Nanobody variants against CheY

The target is the chemotaxis protein CheY from Sporocytophaga: MPYFNTILLVDDDFVNNFITERTLRRSNIAREVKTVRNGEEALTFLTEQINRTPELIILDVNMPEMNGIDFLKNFKKMVLEKNIKVVLLTSVISPGQESSISRLGFEDIMIKPFTEEKLLKILKKDLIAR

The starting binder is a nanobody, numbered sequentially along its chain: QVQLQESGGGLVQAGGSLRLSCKASGITSSIHYTTWYRQAPGKERELVALILSDGDNNTVDSVKGRFTISRDNVQNTVYLEMNNLKPEDTAVYYCNARLRVTGENYWGQGTQVTVSS

The predicted pose of the binder on its target:
């Protein structure tokens, strides 16, 4: 059985999206991976696709239009936010960006590339903290 | 040091076909993936297709169904088969190889594709 039913991948990077989707499917981590290219498309998916609510969002910080931090500000206001795990996946993050993410209540940051090992480390941390 | 040489560009009428080649030499460590990019005059370089070392591949939506990327591991060559070409496909096409261990990127010199209407 896949670990998640639906993962939402939010990133405008075609190569990263292909590699990340491939990794998630080969590792049997997700039944479905939905990919969108910016924060606005992610918010639209979350509000319009009620029967496909993701259990995990993998979110790039640095995107055009609505970036990852702007997405998180809007996402934080949503009722379903508390039921969805967020992992940030980015090539680079500044201390100011990291502080902003932390103040919004998000702490799981992964530096690209995506790997199953990095994700499982984050998920095991959540299990131990319970 | 990895060196990439593109070939196969040229002038073709709309609806025609071309096959681009990207031959790699000087390979001292494994290549993670190879990509094709294109750059039209006055525009930013844009990704067109990618292929992983195991043959898994994808193309961007604007060329899906028309362009196919493939590889020949014996010749260390990646191909871009371009069919049903349109004037908007006119660009310089570049290949790029990314090494698995170091993450270094190597670029070819580019090959011109011109599609007349």
């Amino acid at each position: 059985m896949p670990y998640f039913n639906t993962i939402l991948l939010v990133d405008d990077d075609f190569v990263n999206n292909f590699i990340t989707e491939r990794t998630l499917r080969r590792s049997n981590i997700a039944r479905e991976v939905k990919t969108v290219r910016n924060g606005e498309e992610a918010l639209t998916f979350l509000t319009e696709q009620i029967n496909r609510t993701p259990e995990l969002i993998i979110l790039d910080v640095n995107m055009p239009e609505m970036n990852g931090i702007d997405f998180l500000k809007n996402f934080k206001k949503m009722v379903l936010e508390k039921n969805i795990k967020v992992v940030l996946l980015t090539s680079v993050i500044s201390p100011g960006q990291e502080s902003s993410i932390s103040r919004l209540g998000f702490e799981d940051i992964m530096i690209k590339p995506f790997t199953e090992e990095k994700l499982l480390k984050i998920l095991k941390k959540d299990l131990i903290a319970r | 040091q990895v060196q990439l040489q593109e070939s196969g560009g040229g002038l073709v009428q709309a609806g025609g076909s071309l096959r681009l080649s990207c031959k790699a030499s000087g390979i001292t460590s494994s290549i993670h993936y190879t990509t094709w990019y294109r750059q039209a005059p006055g525009k930013e370089r844009e990704l067109v297709a990618l292929i992983l070392s195991d043959g898994d591949n994808n193309t961007v939506d604007s060329v899906k169904g028309r362009f196919t990327i493939s590889r020949d591991n014996v010749q260390n060559t990646v191909y871009l088969e371009m069919n049903n070409l349109k004037p908007e496909d006119t660009a310089v096409y570049y290949c790029n190889a990314r090494l698995r261990v170091t993450g270094e990127n190597y670029w070819g010199q580019g090959t011109q594709v011109t599609v007349s209407s």

Every structure and outcome here is a computed prediction, with nothing measured in a lab.

The first variant makes two substitutions in the binder's CDR2 loop, L52Y and D54Y. L52 rests against the target's F18 and R22, while D54 forms salt bridges with its R22 and R26. The resulting complex is likely far looser than with the starting design, which remains our reference. The variant cannot be placed reliably on CheY, so its contacts are unknown. Two neighboring tyrosines may be hard to fit against this helix.

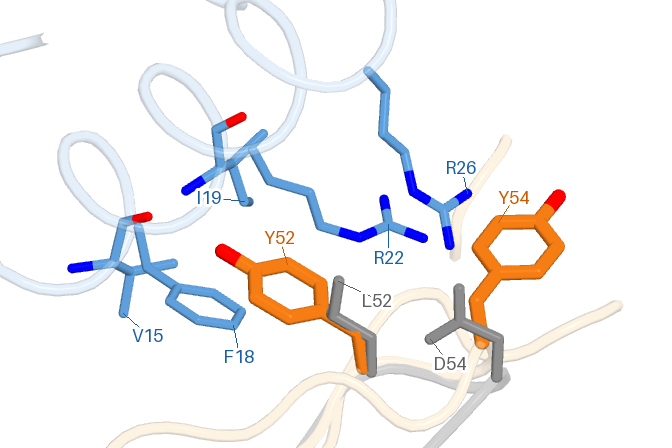
L52Y and D54Y laid onto the earlier pose near CheY's F18, R22 and R26, with old side chains gray, new ones orange and target residues blue. In every panel, a dashed line is a polar contact in that particular model; the text counts only contacts that most of the models share.

Next come Y33T in CDR1 and L52F and D54E in CDR2. Y33 covers CheY's V15 and I19, L52 meets its F18 and R22, and D54 pairs with its two arginines. These substitutions are predicted to yield a much looser binder. No dependable arrangement emerges. Threonine may be too small to cover the hydrophobic patch, though any of the three could be responsible.

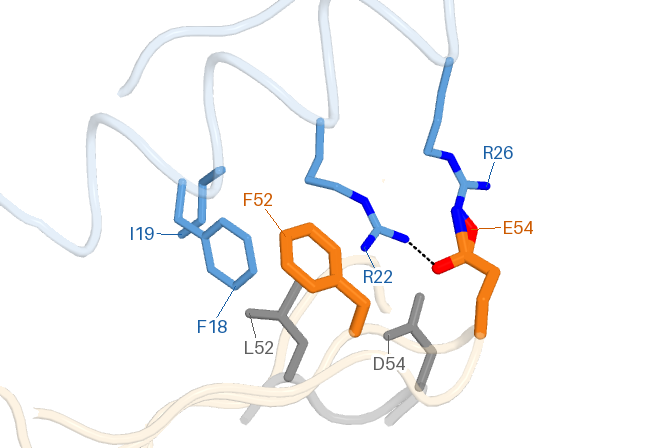
L52F and D54E beside the target's F18, I19, R22 and R26.

The T28V, S30L, N58D variant changes two CDR1 residues without stable target contacts, along with a CDR2 asparagine that lies against CheY's F14 and F18. Compared with the reference, it is expected to be the weaker binder. Its position on the target is uncertain. One plausible cost is setting a charge against two aromatic rings, where it would lose water without gaining a partner.

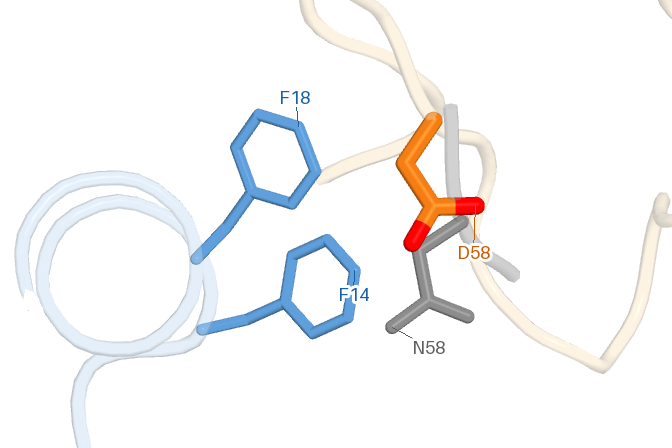
N58D with the target's F14 and F18.

D54E lengthens the acid that pairs with CheY's R22 and R26, and T59N changes a CDR2 residue that grazes the target's F14. Following these substitutions, the nanobody is predicted to bind much more weakly. There are no trustworthy contacts to inspect. Glutamate keeps the negative charge, which suggests that charge at position 54 is not enough to hold the interface.

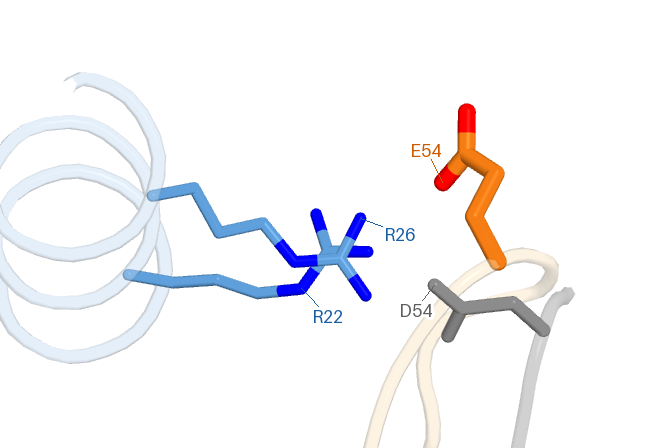
D54E laid onto the earlier pose, with CheY's R22 and R26.

D54T, D56L and T59H replace both binder aspartates that pair with the target's R22 and R26, plus the threonine near its F14. This form is modelled to grip CheY far less tightly. It finds no clear binding position. Removing both acids together may leave the arginines with nothing to offset their charge.

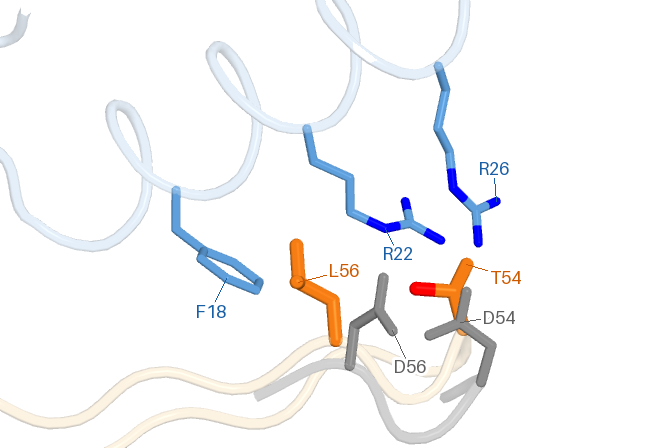
D56L and D54T laid onto the earlier pose, with CheY's F18, R22 and R26.

Y33L and L50I reshape the binder's hydrophobic surface. Y33 touches CheY's V15 and I19, and L50, in CDR2, touches its F14, V15 and F18. This variant's predicted binding falls far short of the reference. Its contacts cannot be assigned. Leucine may be a poor stand-in for a flat ring at position 33, but the two effects cannot be separated.

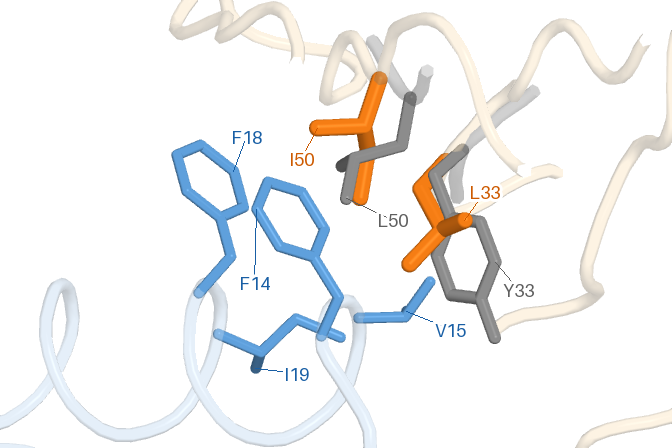
L50I and Y33L among the target's F14, V15, F18 and I19.

L52R changes the leucine lying against CheY's F18 and R22, while T59S trims the threonine that brushes its F14. The complex bearing this pair is likely much looser than the reference complex. The prediction settles on no firm arrangement. A positive charge so near the target's R22 could be repelled, and would also replace a hydrophobic contact.

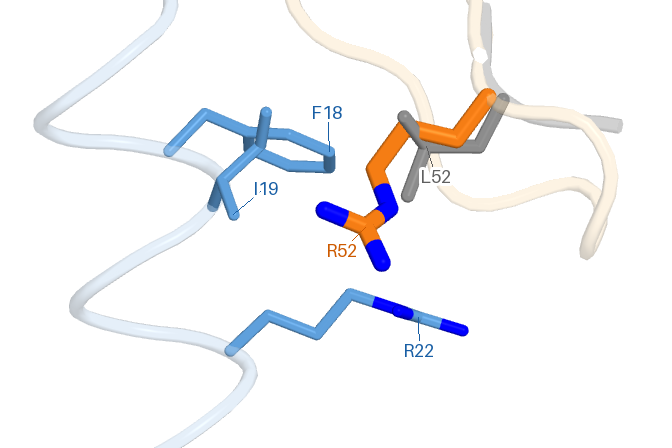
L52R laid onto the earlier pose, with CheY's F18, I19 and R22.

N57L and N58M make two CDR2 residues hydrophobic. N57 only skims the target's F18, whereas N58 sits against both its F14 and F18. Applied to the reference, they yield what is computed to be a looser binder. No reliable contacts explain this, but extra hydrophobicity near aromatic rings is apparently no guarantee of a fit.

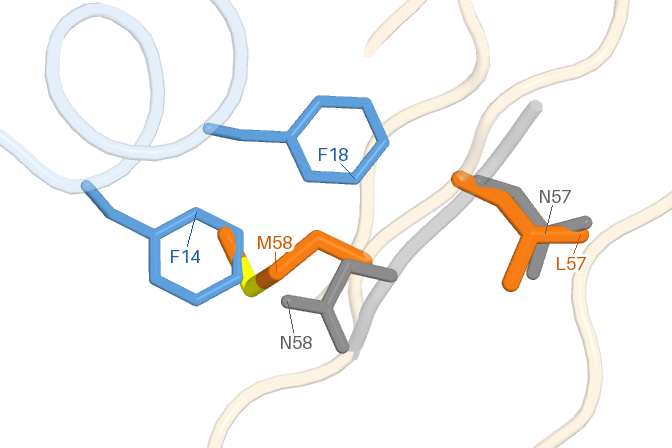
N58M and N57L laid onto the earlier pose, with CheY's F14 and F18.

The next variant combines L50W, D54E and N57R. L50 nestles among CheY's F14, V15 and F18, D54 bridges to its arginines, and N57 lightly touches its F18. Toward the target, this is predicted to be by far the weaker binder. Its placement is unresolved. Tryptophan may be too bulky for the leucine's space, and the new arginine adds positive charge near a positive patch.

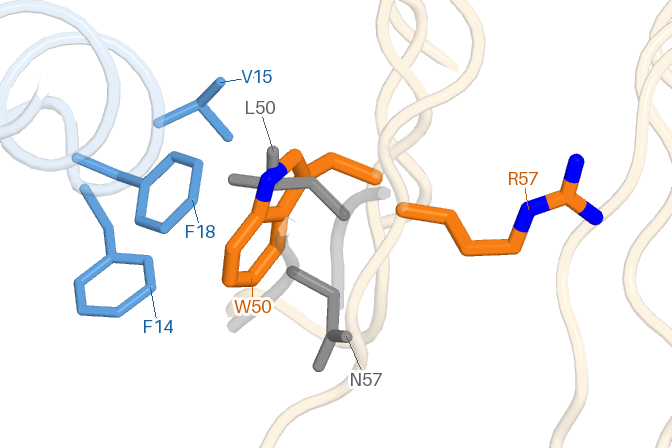
L50W and N57R near the target's F14, V15 and F18.

L50R, D54E and N58V alter two binder residues that share the target's F14 and F18, along with the aspartate facing its R22 and R26. With these changes, the nanobody is expected to bind far more weakly. No convincing complex forms in the model. Burying arginine in a hydrophobic patch is a likely cost, although D54E and N58V may contribute.

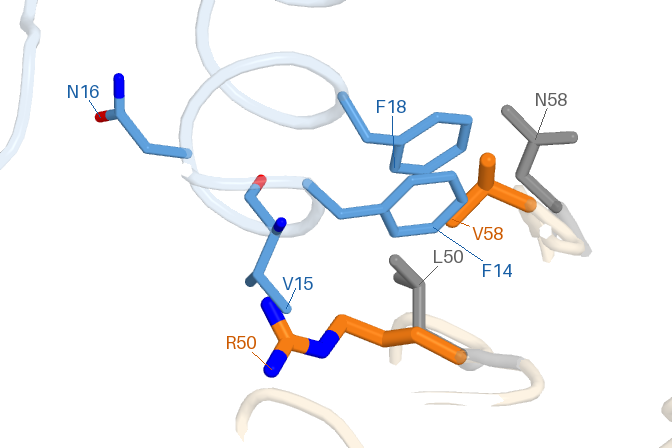
L50R and N58V laid onto the earlier pose, with CheY's F14, V15, N16 and F18.

Y33I removes a ring that contacts CheY's V15 and I19, and L52F adds one where leucine meets its F18 and R22. This form of the binder is predicted to hold the target much less tightly. It has no well-defined binding position. As with earlier variants, position 33 may need its ring, position 52 may lack room for one, or both.

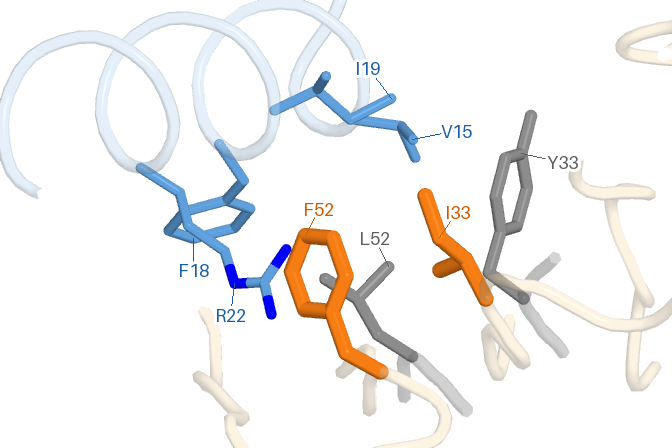
L52F and Y33I with the target's V15, F18, I19 and R22.

S30E changes a CDR1 serine with no lasting target contact, and L50M changes the leucine against CheY's F14, V15 and F18. This variant's predicted binding outperforms the reference, and both substitutions are carried forward. M50 touches the same target residues, E30 makes no stable contact, and the binder's D54 loses its salt bridge to CheY's R26. Flexible methionine may fit the patch better, but the contacts do not explain the gain or show which substitution supplies it.

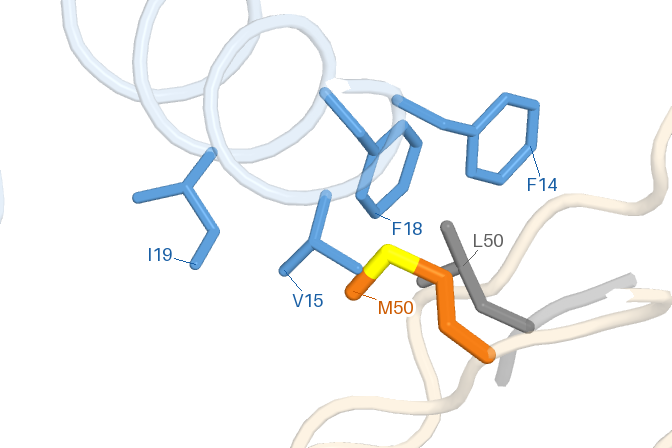
L50M among the target's F14, V15, F18 and I19.

On this new reference come H32Y in CDR1 and R98H and G103Q in CDR3. H32 just reaches the target's I19, and the other two have no consistent contact. The resulting complex is likely tighter, so all three join the reference. Y32 now rests on CheY's I19, Q103 brushes its P113, and D54 regains the salt bridge to its R26, while H98 has no steady partner. The larger ring at position 32 may cover more hydrophobic surface, though its effect is not isolated.

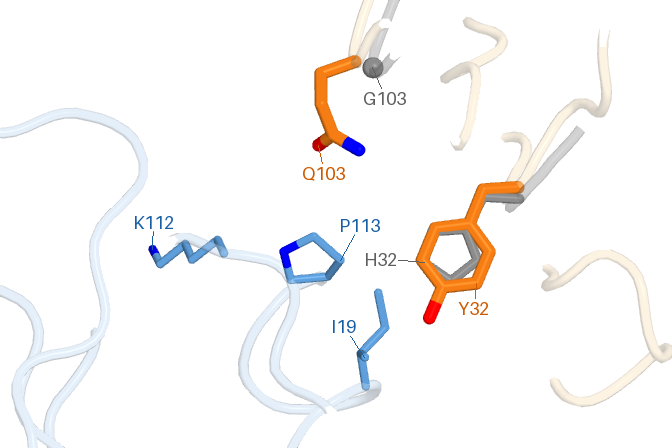
H32Y and G103Q near the target's I19, K112 and P113.

E30S restores the original serine at a position without stable contact, while N57T and Q103N change residues that graze CheY's F18 and P113, respectively. Together they are predicted to yield a much looser binder, and none is kept. S30 still has no steady partner, T57 still skims F18, and N103 gains a hydrogen bond to the backbone of the target's K112. These contacts do not account for the loss, and they show why one new hydrogen bond is a poor guide to the whole interface.

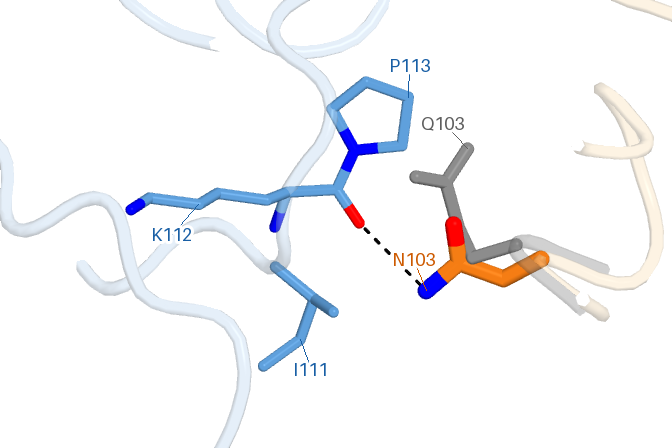
Q103N with CheY's I111, K112 and P113, the old binder laid onto the new pose.

The Y32F, D54G variant takes the hydroxyl from the ring on CheY's I19 and removes the side chain paired with its R22 and R26. Against the reference, it is expected to be a far weaker binder. It cannot be positioned with confidence. Glycine offers the arginines no side chain and may loosen CDR2, and the tyrosine hydroxyl could matter too.

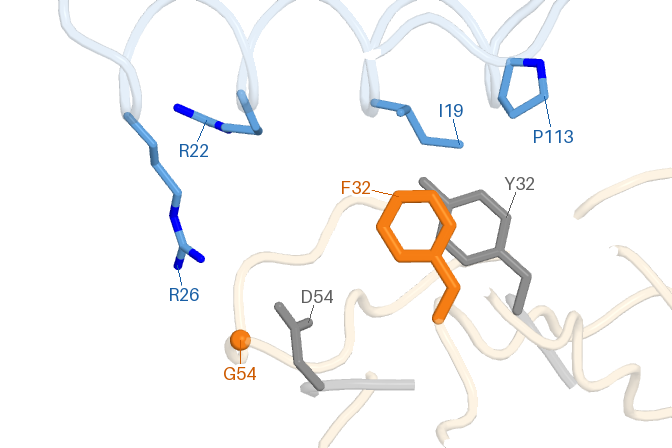
Y32F and D54G with the target's I19, R22, R26 and P113.

Y32F now comes with Y33W and N57L. Both tyrosines contact CheY's I19, Y33 also meets its V15, and N57 lies at the edge of its F18. After these substitutions, the nanobody is computed to bind much more weakly. The new contacts are uncertain. Tryptophan may be too large at position 33, but the other two substitutions have each appeared in a losing variant already.

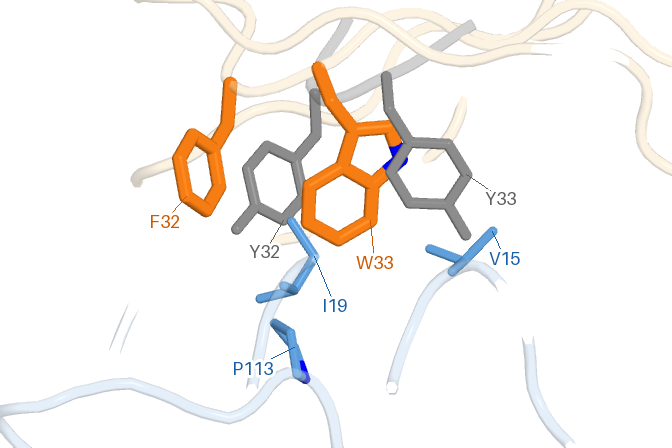
Y33W and Y32F beside the target's V15, I19 and P113.

Y32L, D56N and N57Y follow. Y32 leans on CheY's I19, D56 lies against its F18 and R22 and forms salt bridges with both arginines, and N57 grazes its F18. This form is predicted to grip the target far less tightly. The model offers no reliable geometry. Losing the ring at 32 or the charge at 56 could each weaken the interface.

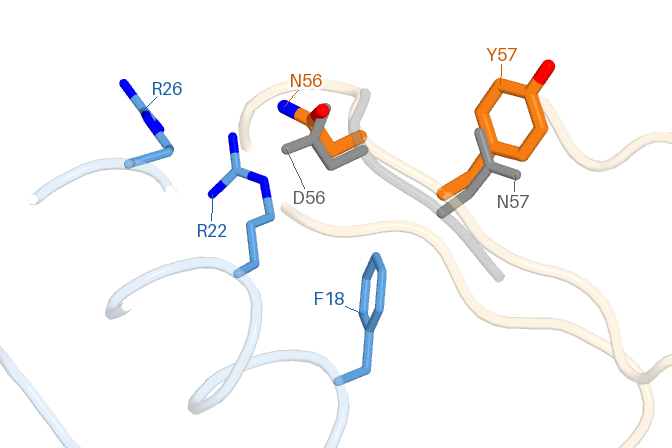
D56N and N57Y near the target's F18, R22 and R26.

Another variant combines Y33F, M50I and D54F. Y33 contacts CheY's V15 and I19, M50 contacts its F14, V15 and F18, and D54 forms salt bridges with its R22 and R26. Its predicted binding outperforms the reference, and all three substitutions are kept.

F33 now meets the target's I19 and P113, I50 meets its F18 and I19, and F54 lies against both arginines. The binder's Y32 gains hydrogen bonds to CheY's T23 and the backbone of its F114, plus contact with its T115, while D56 loses the salt bridge to R26. Aromatic rings can stack favorably on arginine, and the nanobody seems to have shifted toward the target's loop around P113. Isoleucine at 50 and a ring at 54 both appeared in losing variants, so their value may depend on their neighbors.

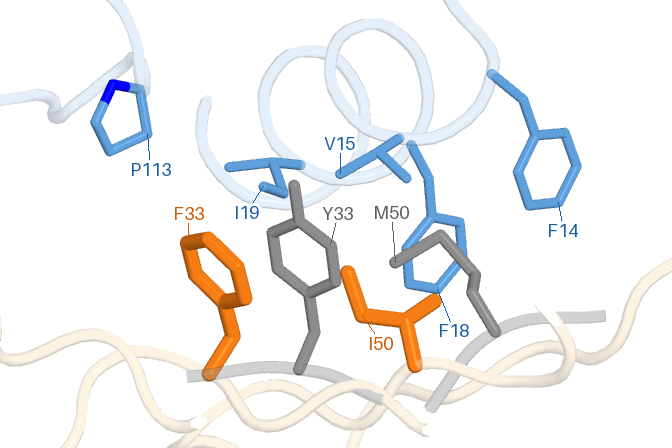
M50I and Y33F with the target's F14, V15, F18, I19 and P113.

That variant is the best design overall, with a confidently modelled interface and far stronger predicted binding than the start. It carries S30E, H32Y, Y33F, L50I, D54F, R98H and G103Q: QVQLQESGGGLVQAGGSLRLSCKASGITSEIYFTTWYRQAPGKERELVAIILSFGDNNTVDSVKGRFTISRDNVQNTVYLEMNNLKPEDTAVYYCNAHLRVTQENYWGQGTQVTVSS

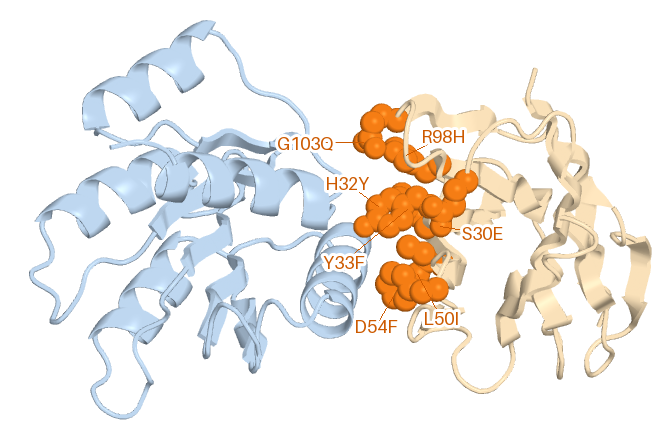
The final complex, with CheY pale blue, the nanobody pale orange and side chains that differ from the start as orange spheres.

The predictions favor a binder that covers CheY's helical patch of F14, V15, F18 and I19 with closely fitting hydrophobic side chains. Here that means leucine at binder positions 47 and 52, a medium-sized residue such as isoleucine or methionine at 50, and phenylalanine or tyrosine at 33, with a neutral asparagine at 58 alongside. The target's R22 and R26 are best met by aspartate at binder position 56 and, in this combination, phenylalanine at 54.

Toward the target's loop, the predictions favor tyrosine at binder position 32, which offers both a ring and hydrogen bonding. CDR3 completes the final interface, with H98 against CheY's P113, R100 forming salt bridges with its E116 and E117, and Q103 hydrogen bonding to its K118.

The predictions disfavor binders with arginine or tryptophan at 50, arginine or a ring at 52, a non-aromatic residue or tryptophan at 33, or glutamate at 54, as well as those replacing Y32, D56, N57, N58 or T59. Every variant changed several residues at once, so these are patterns across combinations, and no single substitution is shown to be the cause.